Client: What surface of the target, the tryptophan synthase alpha chain from Nannocystis, does this minibinder cover?

Consultant: A row of short strands and their neighboring loops, with acidic, polar and hydrophobic side chains exposed. All structures and binding outcomes here are computational predictions, not experimental measurements.

Client: Here is the target: MRGASLFGSFVFVSSLALGSCGPPPPPGYCAGPVCGCSGGDNCVLDCPAAGCDAECHDVSNCDAGCGDMCNLSCHNNSNCDLECGDACSVDCESVSNCEVACGADCAVDCRNLSNCDVVMISGEASCEGVGSCEIRCALPDGSTEPASDCGDGRFSCPVGSC

And the 82-residue starting binder: NFLFFRIYMTVKQVKEYVKKIKPDSIKEREDDGYAKLRVVATPEQAKEILEYLSKSPNLTLRGREYPGFSVVEIYVAADDDQ

Predicted starting complex, target first:
Amino acid sequence: MRGASLFGSFVFVSSLALGSCGPPPPPGYCAGPVCGCSGGDNCVLDCPAAGCDAECHDVSNCDAGCGDMCNLSCHNNSNCDLECGDACSVDCESVSNCEVACGADCAVDCRNLSNCDVVMISGEASCEGVGSCEIRCALPDGSTEPASDCGDGRFSCPVGSC
Amino acid sequence: NFLFFRIYMTVKQVKEYVKKIKPDSIKEREDDGYAKLRVVATPEQAKEILEYLSKSPNLTLRGREYPGFSVVEIYVAADDDQ
Repeated sequence: MRGASLFGSFVFVSSLALGSCGPPPPPGYCAGPVCGCSGGDNCVLDCPAAGCDAECHDVSNCDAGCGDMCNLSCHNNSNCDLECGDACSVDCESVSNCEVACGADCAVDCRNLSNCDVVMISGEASCEGVGSCEIRCALPDGSTEPASDCGDGRFSCPVGSC
Repeated sequence: NFLFFRIYMTVKQVKEYVKKIKPDSIKEREDDGYAKLRVVATPEQAKEILEYLSKSPNLTLRGREYPGFSVVEIYVAADDDQ
């Protein structure tokens, strides 16, 4: 996109119309509480309701979010960035990178990944076949600390809850 | 002079700004036509980031607030000079 000059002795050099950049990521598809995306390059899924089932697969990047009590599934992608509320179940499988933020009482399962990175207030996460598994517990002051290592690739929050 | 320009921010400039805020974490990835930053921060830090960056027209911002922390996602649209 090109600049447009404007006029006058208090010339507004209205600098270039600055909206010339690429488009936002295309949204996924939701039919009520069931959302999905597959077969594209990038996908954004936003399901505002509680109890959503969201699945993203065979894409390059998937950004998905939902409310409480959701089931999020992400597989066969390059990257997944997932946000969920309380009491969610999140499954990441066969992706390069999975990053999850969740509230309380979450269950996160990472399988066959290069990197699994989870921040949650409370819940459990498991890593199987994961190169780097970083599970952190969110503290009330906005910092995080490493989750309790419960053995066998299982981690829990808050710390000490194994 | 009363003229202020809105300026595109590059990925590097966004990263430099966010690092000064000192959030819990910053993660970056490349999308088709975009760079994306994912920031874990306090709700206060997230609000500050969102207010400041909302002035840049090449950024798309999403935020989600949890008790005690927030996640801010920053999509930086590419420019030919990036």

What does Lys36Glu do? The binder's Lys36, on its second strand, forms salt bridges with the target's Asp63 and Asp81.

Consultant: The mutant ranks far lower, and the model cannot place it on the target with confidence. A carboxylate facing those aspartates probably turns attraction into repulsion. The starting binder remains the working design.

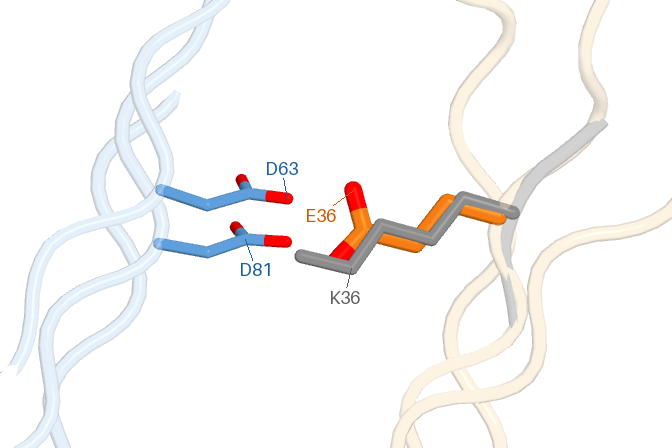
Lys36Glu, overlaid on the earlier pose near Asp63 and Asp81, with the old side chain gray, the new one orange and target residues blue. The close-ups each come from a single predicted structure, whose polar contacts are dashed; a bond that most other predictions lack is treated as absent in the text.

Client: What about Gly68Tyr? This loop glycine only grazes the target's Leu139, Pro140 and Gly142.

Consultant: It is predicted to boost binding and joins the working design. The tyrosine lies against the target's Ile121, Ala138, Leu139 and Pro140, likely covering hydrophobic surface that glycine leaves bare. The binder also shifts, bringing its Val71 against the target's Glu83 and easing a like-charge approach between its Asp31 and the target's Asp63.

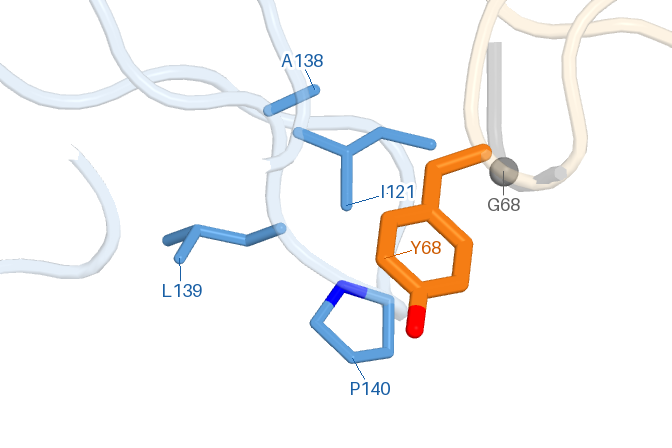
Gly68Tyr beside the target's Ile121, Ala138, Leu139 and Pro140.

Client: And Leu59Val, on the third strand, where leucine just brushes the target's Ser20?

Consultant: This mutant ranks higher, so the working design now carries both Tyr68 and Val59. The valine has no lasting target contact, though the pose moves and the binder's Arg38 gains a hydrogen bond to the backbone of the target's Leu82. Valine's preference for strands may help, but the contacts don't settle the cause.

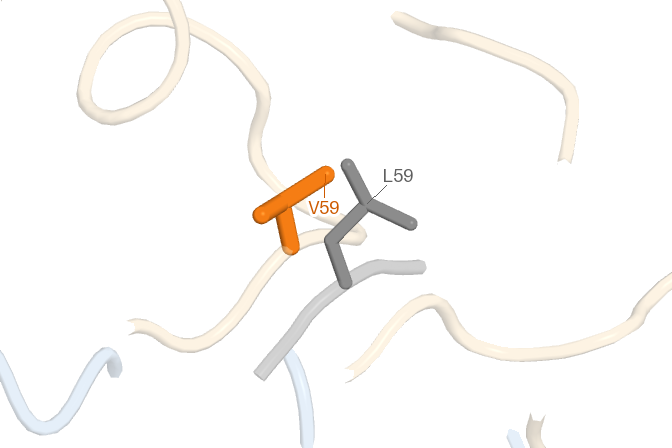
Leu59Val, with no target residue near enough to draw.

Client: Arg29, on the first strand, rests against the target's Asn61 and Asn79 and pairs with Asp63 and Asp81. How does Arg29Gln fare?

Consultant: It is expected to be a much weaker binder and is dropped. Glutamine hydrogen-bonds to the target's Asn61, but the salt bridges vanish, as does the bond from the binder's Arg38 to the target's Leu82. A neutral amide apparently cannot replace positive charge over these aspartates.

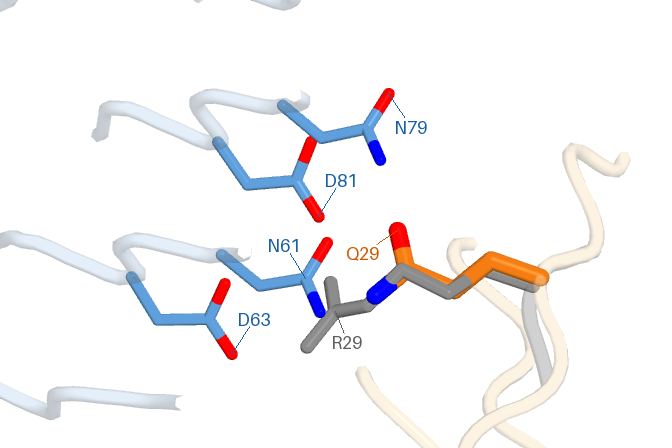
Arg29Gln near the target's Asn61, Asp63, Asn79 and Asp81.

Client: What happens with Arg62Trp? This third-strand arginine touches the target's Val44 and forms salt bridges with Asp46 and Glu83.

Consultant: The mutation is computed to be unfavorable, so Arg62 stays. Tryptophan leans on the target's Glu83 without offering a counter-charge, and that contact probably fails to repay the lost salt bridges.

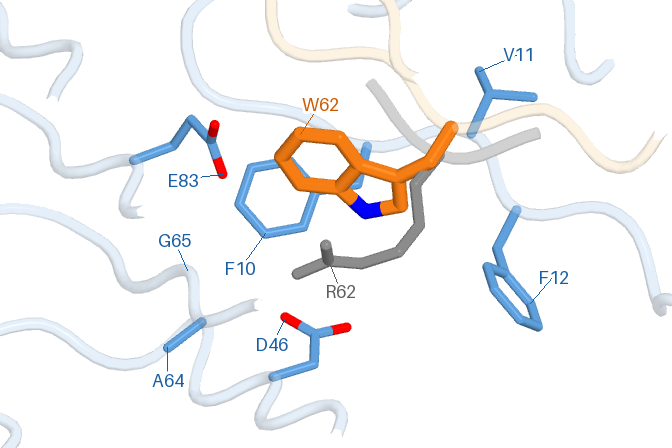
Arg62Trp with target residues including Asp46 and Glu83.

Client: Phe69, on the fourth strand, sits against the target's Ala101, Val119 and Ala138. What of Phe69Gln?

Consultant: The model predicts diminished binding, and Phe69 is kept. The pose changes, and glutamine hydrogen-bonds to the backbone of the target's Gly142 while giving up the ring's contacts. This nonpolar patch seems to be worth more than that hydrogen bond.

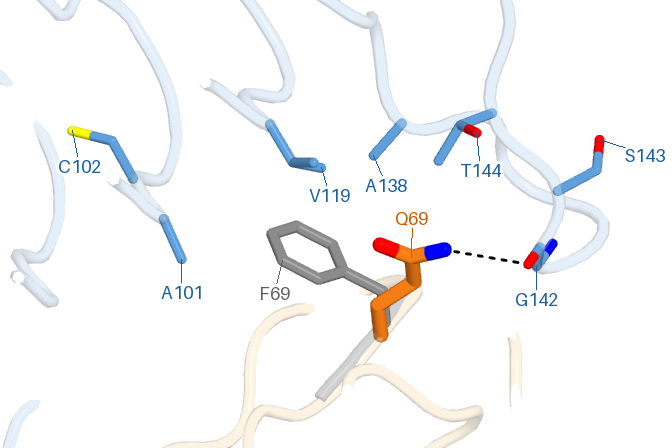
Phe69Gln among target residues including Ala101, Val119, Ala138 and Gly142.

Client: How about Arg64Leu? The arginine, on the third strand, hydrogen-bonds to the backbone of the target's Cys66 and lies along Glu83.

Consultant: It ranks lower and is set aside. In a shifted pose, leucine touches the target's Gly8 and Glu83 but cannot donate a side-chain hydrogen bond to Cys66. Losing that bond, along with positive charge near Glu83, is the likely cost.

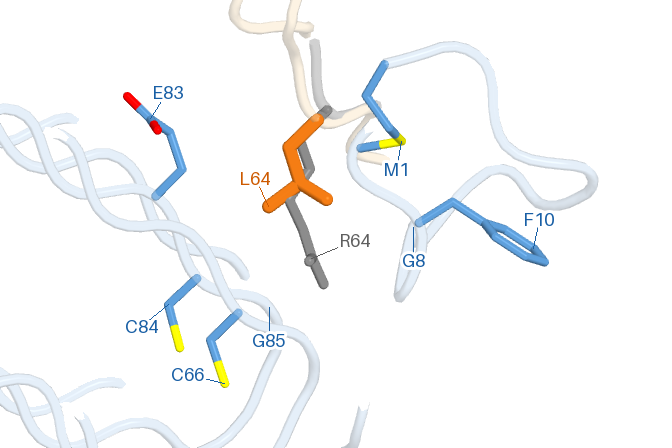
Arg64Leu with target residues including Gly8, Cys66 and Glu83.

Client: And Ala77Asp, where the fourth-strand alanine meets the target's Cys21?

Consultant: Predicted binding is about the same, and the working design keeps alanine. The binder moves and the aspartate finds no consistent partner, suggesting that the Cys21 contact contributes little.

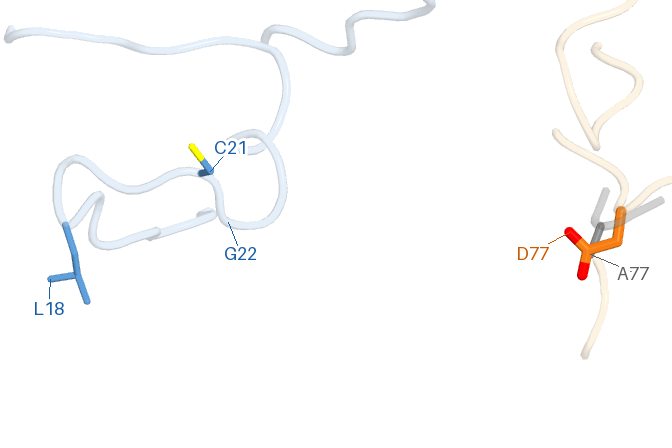
Ala77Asp near the target's Leu18, Cys21 and Gly22.

Client: Lys27, on the first strand, forms salt bridges with the target's Glu99 and Asp117. Does Lys27Arg change anything?

Consultant: It ranks about level, so Lys27 stays. Arginine makes the same salt bridges, and either long, positive side chain appears to serve.

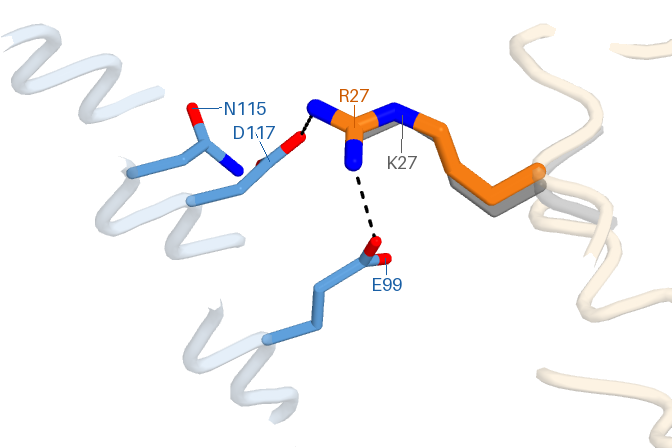
Lys27Arg beside the target's Glu99, Asn115 and Asp117.

Client: What does Ala77Val do, at the alanine that touches the target's Cys21?

Consultant: It is computed to be roughly neutral and is not adopted. Valine only skims the target's Gly22. Together with the aspartate result, this suggests a tolerant position at the rim of the interface.

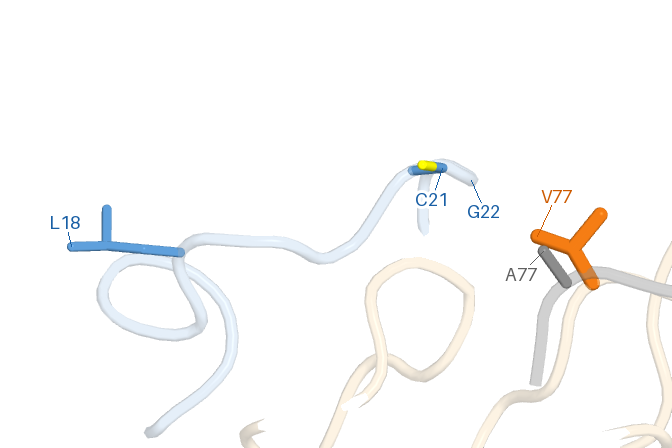
Ala77Val near the target's Leu18, Cys21 and Gly22.

Client: Glu65, on the third strand, has no regular contact with the target. What about Glu65Lys?

Consultant: Binding is expected to stay much as it is, so Glu65 remains. The pose shifts, but lysine finds no partner either. Added positive charge seems to bring little without a target carboxylate to meet it.

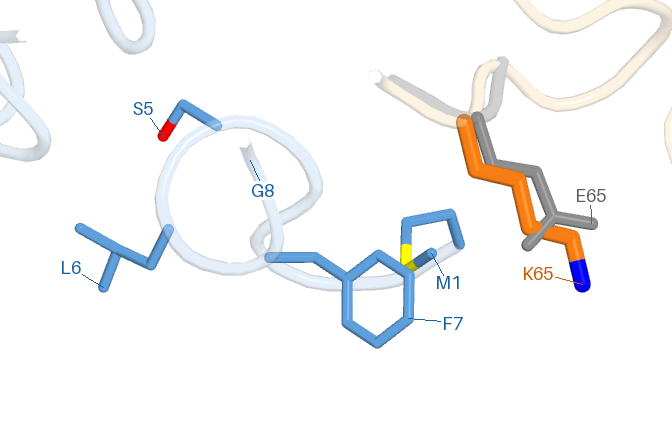
Glu65Lys near target residues including Ser5, Leu6 and Phe7.

Client: And Glu65Thr, at that same unpaired glutamate?

Consultant: The ranking hardly moves, and the working design stands. Threonine also stays clear of the target as the pose adjusts, which may be why negative, positive and neutral side chains all fare alike here.

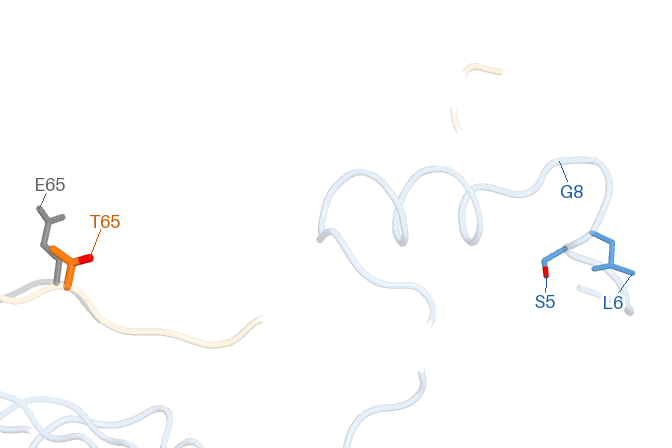
Glu65Thr near the target's Ser5, Leu6 and Gly8.

Client: What does Arg64Glu do, given the arginine's contacts with the target's Cys66 backbone and Glu83?

Consultant: It is expected to be a weaker binder and is not kept. The binder shifts, and glutamate still touches the target's Glu83 but loses the Cys66 bond. Like leucine, it lacks a donor and a positive charge, and it may also repel Glu83.

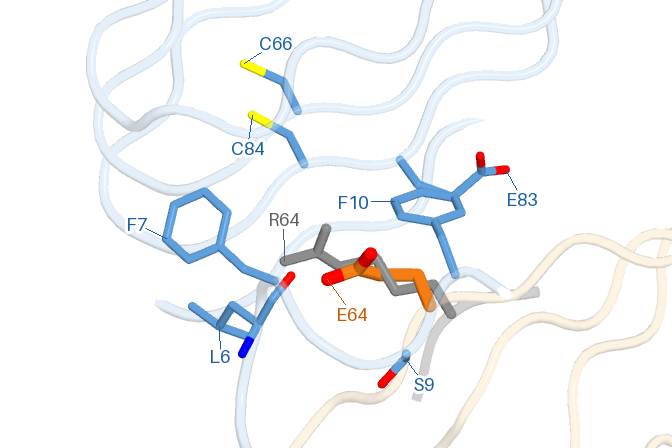
Arg64Glu with target residues including Cys66, Glu83 and Cys84.

Client: Pro57 sits in a binder loop without a persistent target contact. How does Pro57Ala do?

Consultant: No real change in binding is predicted, and proline stays. In a shifted pose, alanine lightly brushes the target's Ser20, Cys21 and Gly22, probably too faintly to matter.

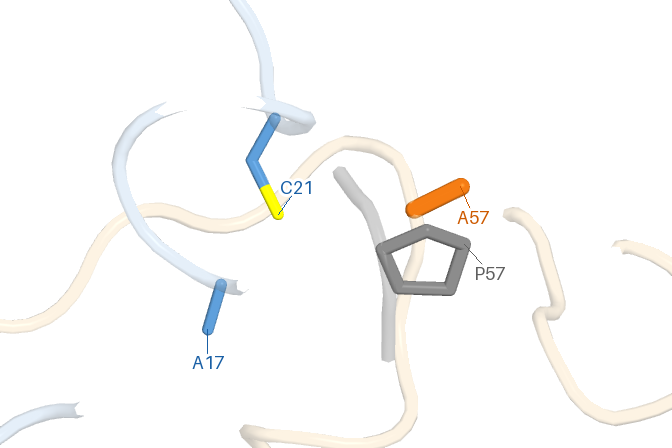
Pro57Ala near the target's Ala17 and Cys21.

Client: What about Arg64Lys, again replacing the arginine that reaches the target's Cys66 and Glu83?

Consultant: This mutant ranks about equal, so Arg64 is retained. Although the pose moves, lysine preserves the hydrogen bond to the target's Cys66 backbone and lies against Glu83 and Cys84. Set beside leucine and glutamate, it suggests that the position needs a long, positively charged donor.

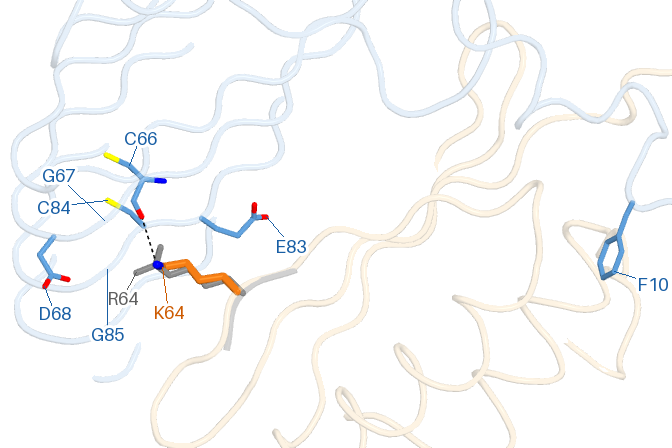
Arg64Lys with target residues including Cys66, Glu83 and Cys84.

Client: And Arg62Ala, at the arginine that touches the target's Val44 and pairs with Asp46 and Glu83?

Consultant: It is predicted to diminish binding and is discarded. The binder shifts, and alanine holds no contact with the target. Since both a small and a bulky neutral replacement rank lower, the missing salt bridges are a likelier explanation than size.

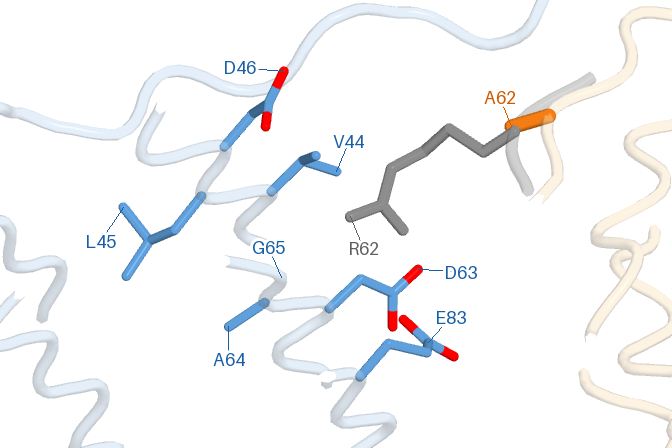
Arg62Ala with target residues including Val44, Asp46 and Glu83.

Client: Which design comes out best overall?

Consultant: The one carrying Leu59Val+Gly68Tyr. It ranks far higher than the starting binder, and its predicted interface is a confident one.

Its sequence is: NFLFFRIYMTVKQVKEYVKKIKPDSIKEREDDGYAKLRVVATPEQAKEILEYLSKSPNVTLRGREYPYFSVVEIYVAADDDQ

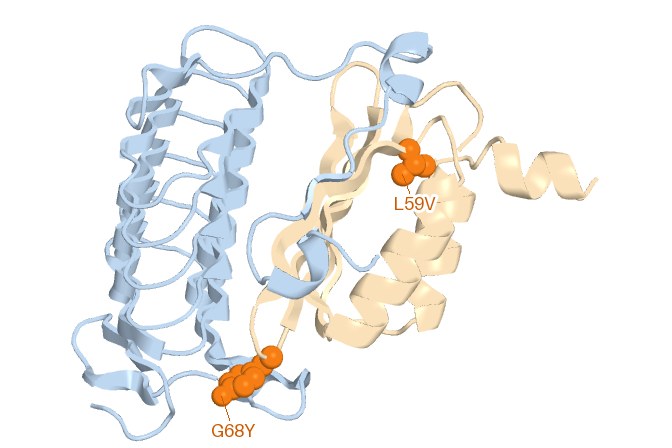
The final complex, with the target pale blue, the binder pale orange and the changed side chains, Val59 and Tyr68, as orange spheres.

Client: So what does this target want from a binder?

Consultant: The predictions favor long, positive side chains over its acidic strands. The binder's Arg29 and Lys36, both facing the target's Asp63 and Asp81, appear most important, followed by Arg62 facing Asp46 and Glu83. Lysine or arginine serves at binder position 64, bonding to the target's Cys66 backbone, and at position 27, facing Glu99 and Asp117.

They also favor aromatic rings over the adjacent hydrophobic patch: the binder's Phe69 on the target's Ala101, Val119 and Ala138, and its Tyr68 on Ile121, Ala138, Leu139 and Pro140. The binder's Asp24, Arg38 and Tyr66 make modelled contacts too, but no mutant tests them. Valine is preferred to leucine at binder position 59, perhaps indirectly, while positions 57, 65 and 77 tolerate the replacements tried.

The changes to avoid, according to the model, are neutralizing or reversing the positive charges at binder positions 29, 36, 62 and 64, and trading the ring at 69 for a polar side chain.